How does a small protein grip a surface that mixes greasy side chains with charges of both signs? That was the problem posed by this largely helical site on YtxJ, a bacillithiol system redox-active protein from a Flavobacteriaceae bacterium. A binder had to cover a tyrosine and a leucine while accommodating the lysines and aspartates around them. Nothing here was measured: every structure and every effect on binding is a prediction.

The target: MGLFDIFSKNEASTYKWNFIESTEALSFVIEQSENKTVVLVKHSTRCGISASVLRKLEAKIAEIEYPDHLFCMIKVIENREVSNEVVSRFGVQHESPQLLVLKNKAVQRHGSHYDVLTIDF

The starting binder, a nanobody: QVQLAETGGGLVQPGGARTLSCAASESISSFRMMGWYRQAPGKPRELVAEIFRNDFKYYGDSLKGRFTISRDNAANTVNLQMNNLAPEDTALYYCNALRKVSGDYAEYWGQGTQVTVSS

Co-folded model of the target and the binder:
């Protein structure tokens, strides 16, 4: 109900955050990366730099439509287990803010802090 | 040692336009971001505009549409076009740049150029 209901509502949207709150949801999103480009963002709700970068990232995403993308967010303080699983699955050192581009179950590009804004997807 | 030099400041009439230019002593492609900040007397420094190396541009609140940031790789400058200037835009305008160094970030600032809009 919860996990799959979230994704079933995003059929045509190019921009809407899908919050990843369990390792099962993370696994589902990784599977979706075989059909869509997944933009996975780690965000800290207690860090001013993460909030500033997120605001700018949202402005960037809003400039055009992304019909074949899934935009996903992990709140790293609230969902530490999920954040740790990303490290376990992909070997990318945890940082916040961080953006990872997933295609075909693999990380294509990633960047942290201000570099988040320089990553093309 | 990275040096940033601003030009284009001066006195301008309300409603006027002005282009500021920031020249860098190193290739501007070596920076993750270059931008413009401003500081009016008695106020904190505030963001005007940023341009990232992937050409993403971000503007401070209420400045979009009047101000445009751009990169000129041939001249090795980052430029700020300012239109419809008002007395509220009177400030010292600073160029800054951000470069990634060994997993950290180095930030560089110019000396600033004064823009004065007559009241």
């Amino acid at each position: 109900m919860g996990l799959f209901d979230i994704f079933s509502k995003n059929e045509a949207s190019t921009y809407k955050w899908n919050f990843i709150e369990s390792t099962e949801a993370l696994s589902f999103v990784i599977e979706q990366s075989e059909n869509k480009t997944v933009v996975l963002v780690k965000h800290s709700t207690r860090c001013g730099i993460s909030a500033s970068v997120l605001r700018k990232l949202e402005a960037k995403i809003a400039e055009i439509e992304y019909p074949d993308h899934l935009f996903c967010m992990i709140k790293v303080i609230e969902n530490r287990e999920v954040s740790n699983e990303v490290v376990s699955r992909f070997g990318v050192q945890h940082e916040s803010p961080q953006l990872l581009v997933l295609k075909n179950k693999a990380v294509q590009r990633h960047g942290s802090h201000y570099d988040v804004l320089t990553i093309d997807f | 040692q990275v040096q940033l030099a601003e030009t284009g400041g001066g006195l301008v009439q309300p409603g006027g336009a002005r282009t500021l230019s920031c020249a860098a002593s190193e290739s501007i492609s070596s920076f993750r971001m270059m931008g413009w900040y401003r500081q009016a007397p008695g106020k904190p420094r505030e963001l005007v505009a940023e341009i990232f190396r992937n050409d993403f541009k971000y503007y401070g609140d209420s400045l979009k549409g009047r101000f445009t940031i751009s990169r000129d790789n041939a001249a090795n400058t980052v430029n700020l076009q300012m239109n419809n200037l008002a007395p509220e835009d009177t400030a010292l305008y600073y160029c800054n740049a951000l470069r990634k160094v060994s997993g950290d970030y180095a930030e560089y600032w110019g000396q600033g150029t004064q823009v004065t809009v007559s009241s």

Residues are numbered straight along each chain, without an antibody numbering scheme. A script chose the mutations, applying each step to the best design so far.

The first step was N54M. The binder's Asn54, in CDR2, hydrogen-bonded to the target's Asp120 and to the backbone of Leu117 and Thr118, and also rested against Thr118. The predicted hold on the target became far looser, and no reliable bound arrangement emerged. Methionine could not reproduce those bonds, and its longer side chain may simply not have fitted so close to the target's backbone.

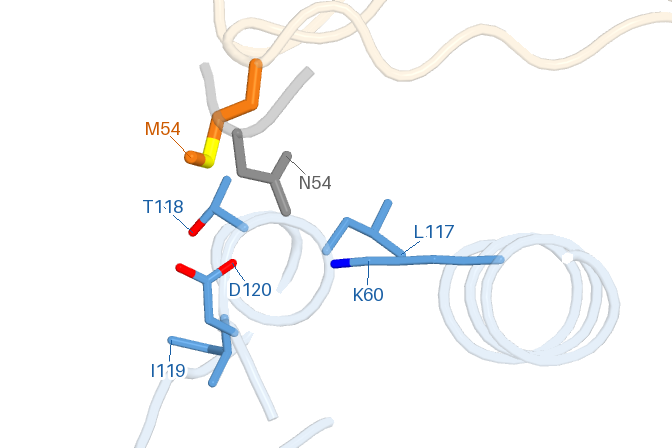
N54M beside the target's Leu117, Thr118 and Asp120, with the old side chain in gray, the new one in orange and target residues in blue. Throughout, dashed lines are the polar contacts of just the one model drawn; the text goes by what most predictions agree on, which may be fewer bonds.

Next came F52W, also in CDR2, where Phe52 lay against the target's Leu117 and Thr118. The computed outcome was an improvement, and the mutation was kept. Tryptophan held on to Leu117 and traded Thr118 for Tyr114, while the binder's Glu50 settled against the target's Lys56. The broader ring probably spanned the two hydrophobic side chains better.

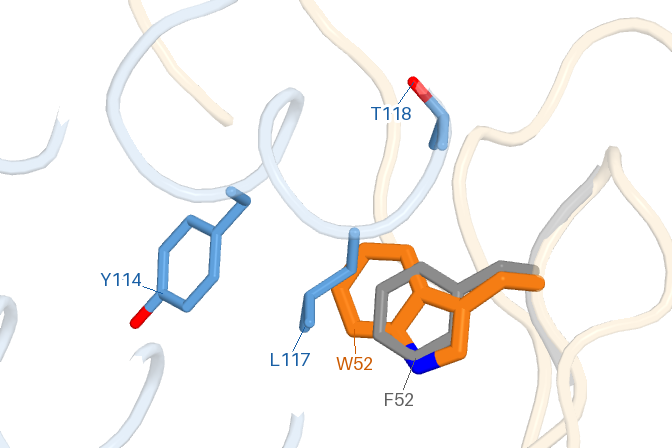
F52W with the target's Tyr114, Leu117 and Thr118.

E107K reversed the charge of a CDR3 residue that had no lasting contact with the target. With it, predicted binding improved, so it too was carried forward. Lys107 only grazed the target's Tyr114, and Glu50 lost its extra packing. Such contacts explain little, though a positive charge may have suited the region around the target's Asp115.

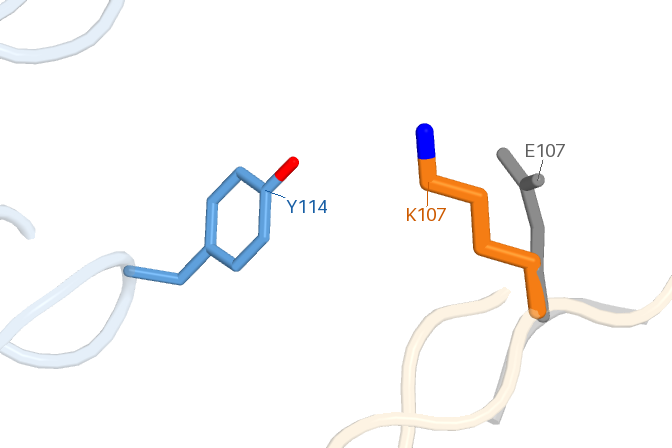
E107K with the target's Tyr114.

E50D/Y58W altered two CDR2 residues: Glu50, salt-bridged to the target's Lys56, and Tyr58, which leaned on Lys56 and Ala59. Carrying both, the binder was expected to bind far worse than the best design so far. Yet Asp50 kept the bridge, and Trp58 kept the packing and added the target's Arg55. The binder's Phe56 did lose touch with Leu117, so the shorter acid, the larger ring or both may have shifted the loop.

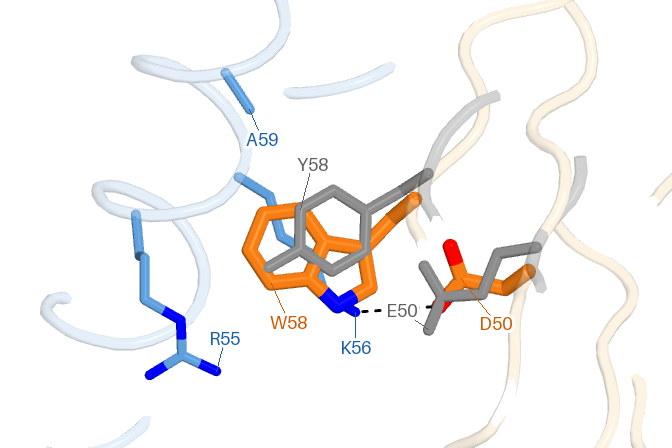
E50D/Y58W with the target's Arg55, Lys56 and Ala59.

Y105D replaced a CDR3 tyrosine that sat against the target's His113 and Tyr114 and hydrogen-bonded to Asp115. In silico, it looked like a downgrade. Asp105 retained only the Tyr114 contact, and the binder's Asn54 lost its bond to Asp120. The likely cost was giving up a broad ring and a hydrogen-bond donor while placing one acid near another.

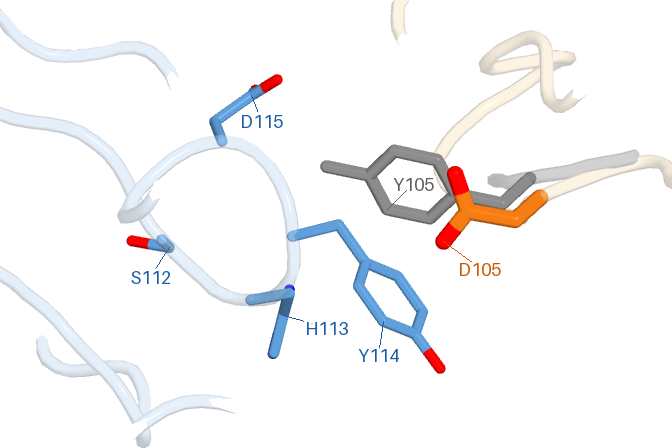
Y105D with the target's His113, Tyr114 and Asp115.

W52F undid an earlier mutation, removing the tryptophan that covered the target's Tyr114 and Leu117. The prediction was that recognition would deteriorate. Phenylalanine returned to Leu117 and Thr118, supporting the idea that reaching Tyr114 mattered. Trp52 stayed.

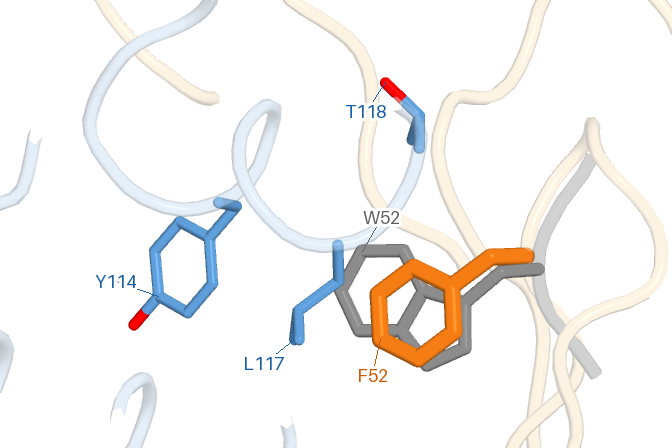
W52F with the target's Tyr114, Leu117 and Thr118.

The following step, E50W/L98V, changed the binder's salt-bridge partner for Lys56 along with Leu98, a CDR3 residue resting on the target's Tyr114. The modelled grip was much looser, and the binder could no longer be placed with confidence. Tryptophan removed a charge and added bulk, while valine shortened a hydrophobic contact. Either could have been responsible.

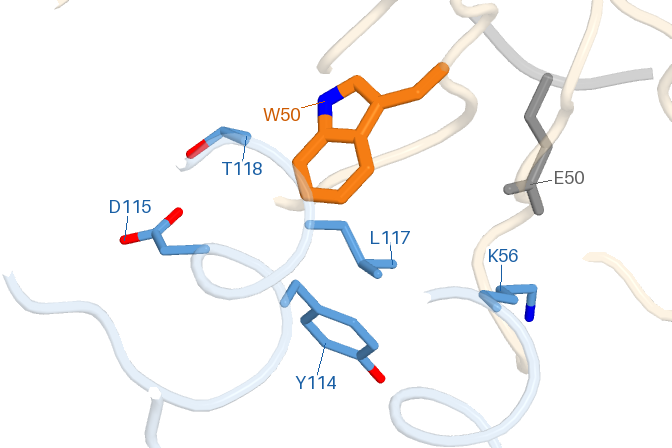
E50W, from E50W/L98V, with target residues including Lys56, Tyr114 and Leu117.

L98I then changed that leucine on the target's Tyr114 by itself. The computed result was essentially no change, and Leu98 was retained. Isoleucine touched the same ring, suggesting that an equally large, equally greasy side chain could branch differently without penalty.

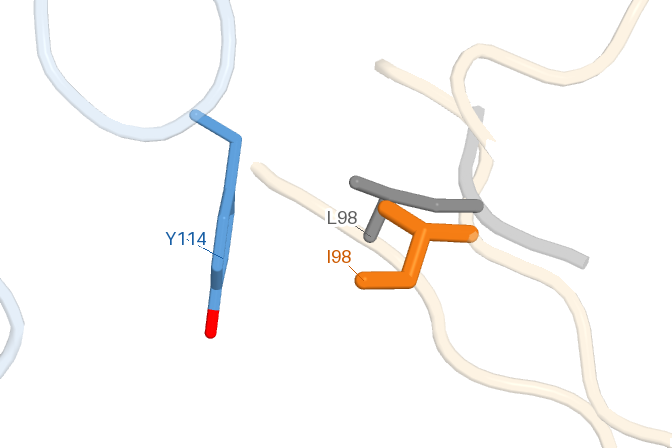
L98I with the target's Tyr114.

R32I/W52F/V101I/K107E spanned all three binding loops. In CDR1, Arg32 formed a salt bridge with the target's Asp115. Trp52 covered Tyr114 and Leu117, Lys107 brushed Tyr114, and Val101 had no regular partner. With all four mutations, predicted binding held about steady, and the set was not adopted.

Ile32 skimmed the target's Tyr114, Asp115 and Thr118, Phe52 went back to Leu117 and Thr118, and Ile101 and Glu107 made no lasting contact. Meanwhile the binder's Arg53 picked up a salt bridge to Asp115, and Tyr105 bonded to the backbone of the target's Ser112. Since two helpful mutations had been reversed, something apparently compensated, perhaps this handover between arginines.

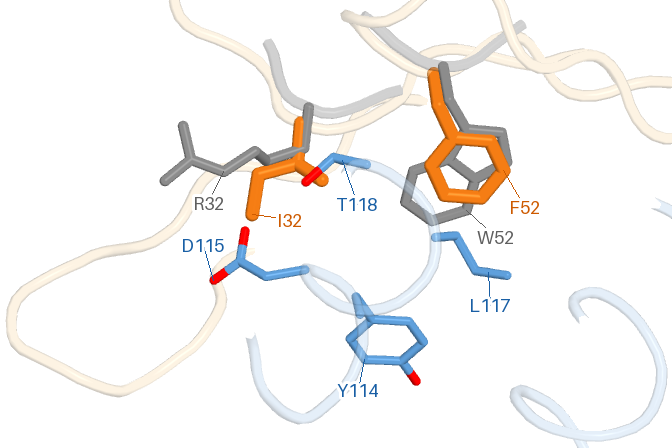
R32I and W52F with the target's Tyr114, Asp115, Leu117 and Thr118.

N54T/K100R swapped out Asn54, with its bonds to the target's backbone and Asp120, and CDR3's Lys100, which was salt-bridged to Asp115. This variant was predicted to bind worse than the best design so far. Arg100 preserved the bridge and Tyr105 drew closer to Asp115, but Thr54 merely rested on Thr118, and the binder's Phe56 slipped off Leu117. Threonine may have taken up room without repaying it in hydrogen bonds, although K100R could not be ruled out.

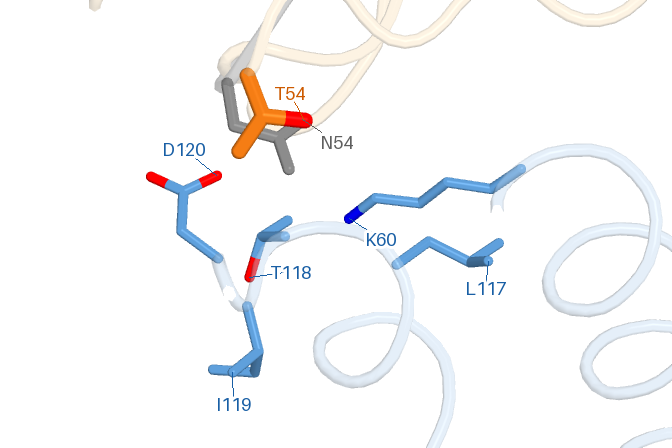
N54T, from N54T/K100R, with the target's Leu117, Thr118 and Asp120.

E50K/Y105L changed the glutamate paired with the target's Lys56 and the tyrosine that met His113, Tyr114 and Asp115. On the computer it looked like a major downgrade, with no dependable complex to inspect. Lysine facing lysine would be repulsive, and leucine lacks tyrosine's ring and hydroxyl, so both mutations were plausible causes.

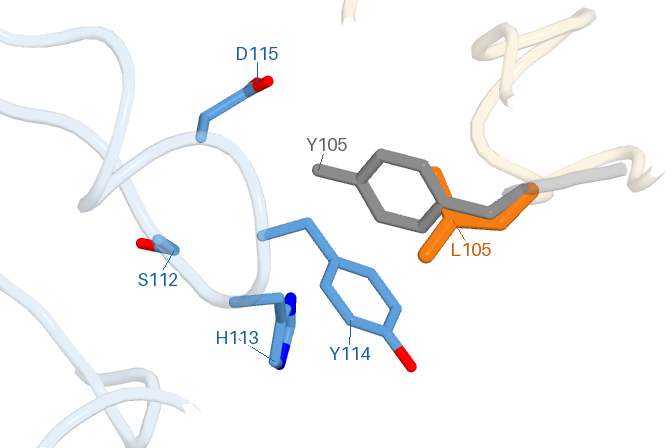
Y105L, with the variant overlaid on the earlier design's pose, beside the target's His113, Tyr114 and Asp115.

L98K put a charge in place of the leucine on the target's Tyr114. Recognition was forecast to deteriorate sharply, and the binder found no convincing position. Given that isoleucine had been tolerated, this spot probably needed a nonpolar side chain: burying an amine means stripping away its water.

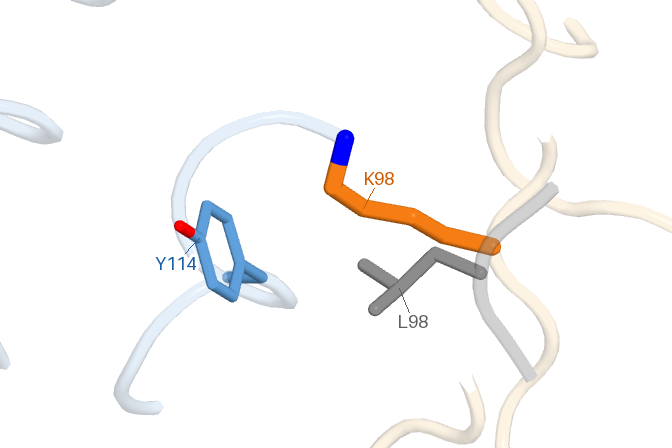
L98K with the target's Tyr114.

I28V/R32V shortened two CDR1 residues: Ile28, which had no steady hold on the target, and Arg32, which paired with its Asp115. The predicted grip was tighter, and both mutations were kept. Val28 remained uninvolved, and Val32 only brushed Asp115 and Thr118, so new contacts did not explain the gain. With the binder's Lys100 already serving Asp115, the arginine may have been redundant, but neither mutation was tested alone.

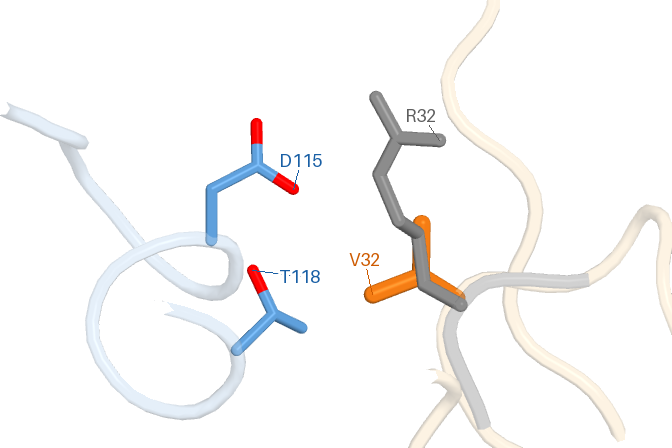
R32V, from I28V/R32V, with the target's Asp115 and Thr118.

E50Y changed only the glutamate that bridged to the target's Lys56. The modelled outcome was a steep decline, leaving the binder's placement uncertain. This time position 50 alone was responsible. Together with the earlier variants, including the aspartate that kept its bridge, it suggested that both glutamate's charge and its dimensions mattered.

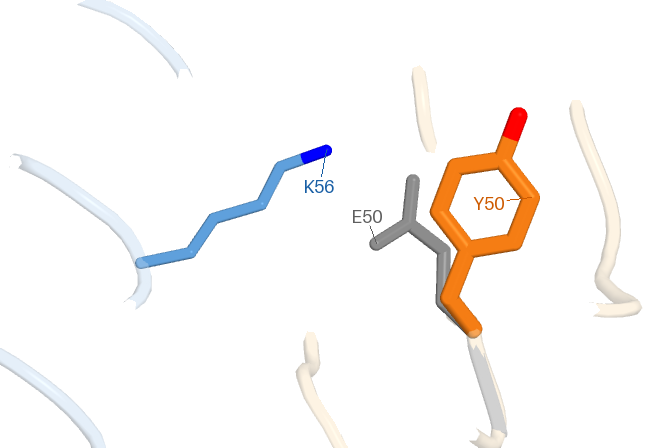
E50Y, with the variant overlaid on the earlier design's pose, beside the target's Lys56.

N54G/S102R removed the side chain that bonded to the target's Leu117, Thr118 and Asp120, and enlarged a CDR3 serine with no stable contact. With this pair, computed binding stayed about level, and neither mutation was kept. Gly54 and Arg102 made no steady contacts, but the binder's Arg53 came to rest on Thr118. Asparagine's bonds thus seemed dispensable, perhaps because glycine, unlike methionine or threonine, left the loop room to adjust.

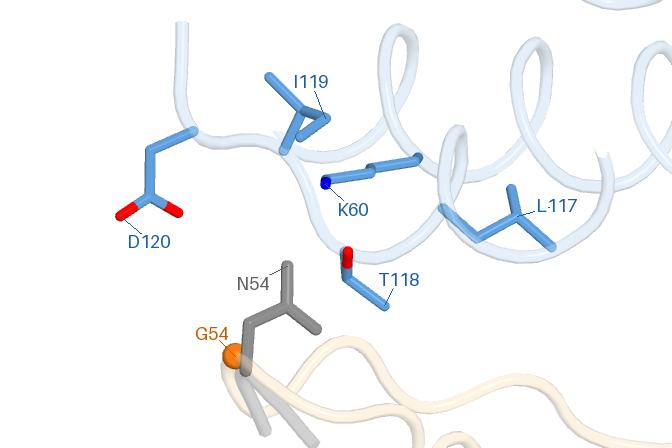
N54G, from N54G/S102R, with the target's Leu117, Thr118 and Asp120.

F31L/N54G/L98I/R99H again replaced the hydrogen-bonding Asn54 and the leucine on the target's Tyr114. It also changed Phe31 in CDR1 and Arg99 in CDR3, neither of which consistently touched the target. Carrying all four, the binder was predicted to bind better than the best design so far, and took its place.

Ile98 stayed on Tyr114, while Leu31, Gly54 and His99 had no steady partners. The new packing came from other binder residues: Val32 on the target's Tyr114, Arg53 on Thr118 and Tyr105 on Asp115. The loops may have settled more snugly, but no single mutation could claim the credit.

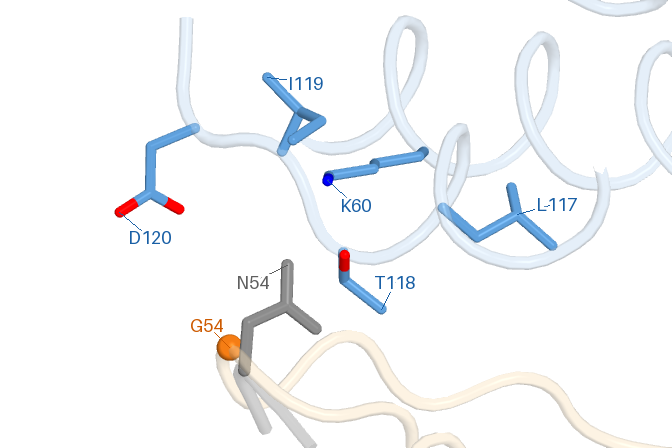
N54G, from F31L/N54G/L98I/R99H, with the target's Leu117, Thr118 and Asp120.

That design was the best overall. It carried I28V/F31L/R32V/F52W/N54G/L98I/R99H/E107K and was predicted to bind far better than the start, with a confidently modelled interface.

Its sequence: QVQLAETGGGLVQPGGARTLSCAASESVSSLVMMGWYRQAPGKPRELVAEIWRGDFKYYGDSLKGRFTISRDNAANTVNLQMNNLAPEDTALYYCNAIHKVSGDYAKYWGQGTQVTVSS

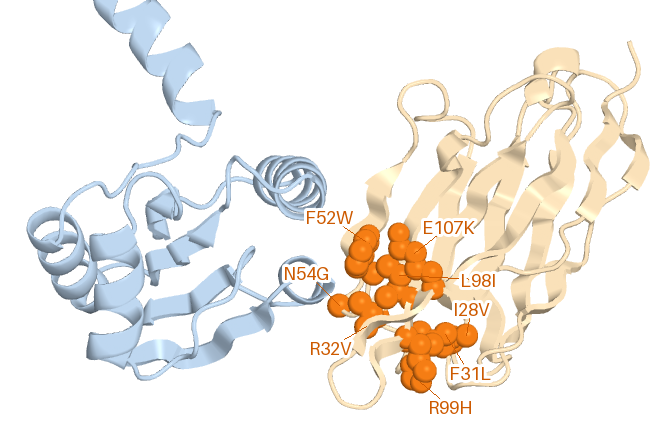
The whole final complex, with the target in pale blue, the binder in pale orange and side chains that differ from the start as orange spheres.

The predictions favor a binder that surrounds the target's Tyr114. Tryptophan at binder position 52 covered both that ring and Leu117, leucine or isoleucine at 98 and valine at 32 added nonpolar contact, and Lys107 ended up hydrogen-bonded to it. Tyrosine at 105 tied together the target's stretch from Ser112 to Asp115, where the binder's Arg53 and Lys100 met the acid with positive charges. On the neighboring helical patch, the models favor glutamate at 50 opposite the target's Lys56, with aromatic Phe56 and Tyr58 lying across Lys56 and Ala59.

The predictions argue against replacing Glu50, putting lysine at 98 or aspartate at 105, and shrinking Trp52. At position 54 they favor asparagine or glycine over methionine, and possibly over threonine. Not every polar contact needed saving: the best design gave up Arg32's salt bridge and Asn54's hydrogen bonds, while keeping Tyr114 covered and both Lys56 and Asp115 paired with opposite charges.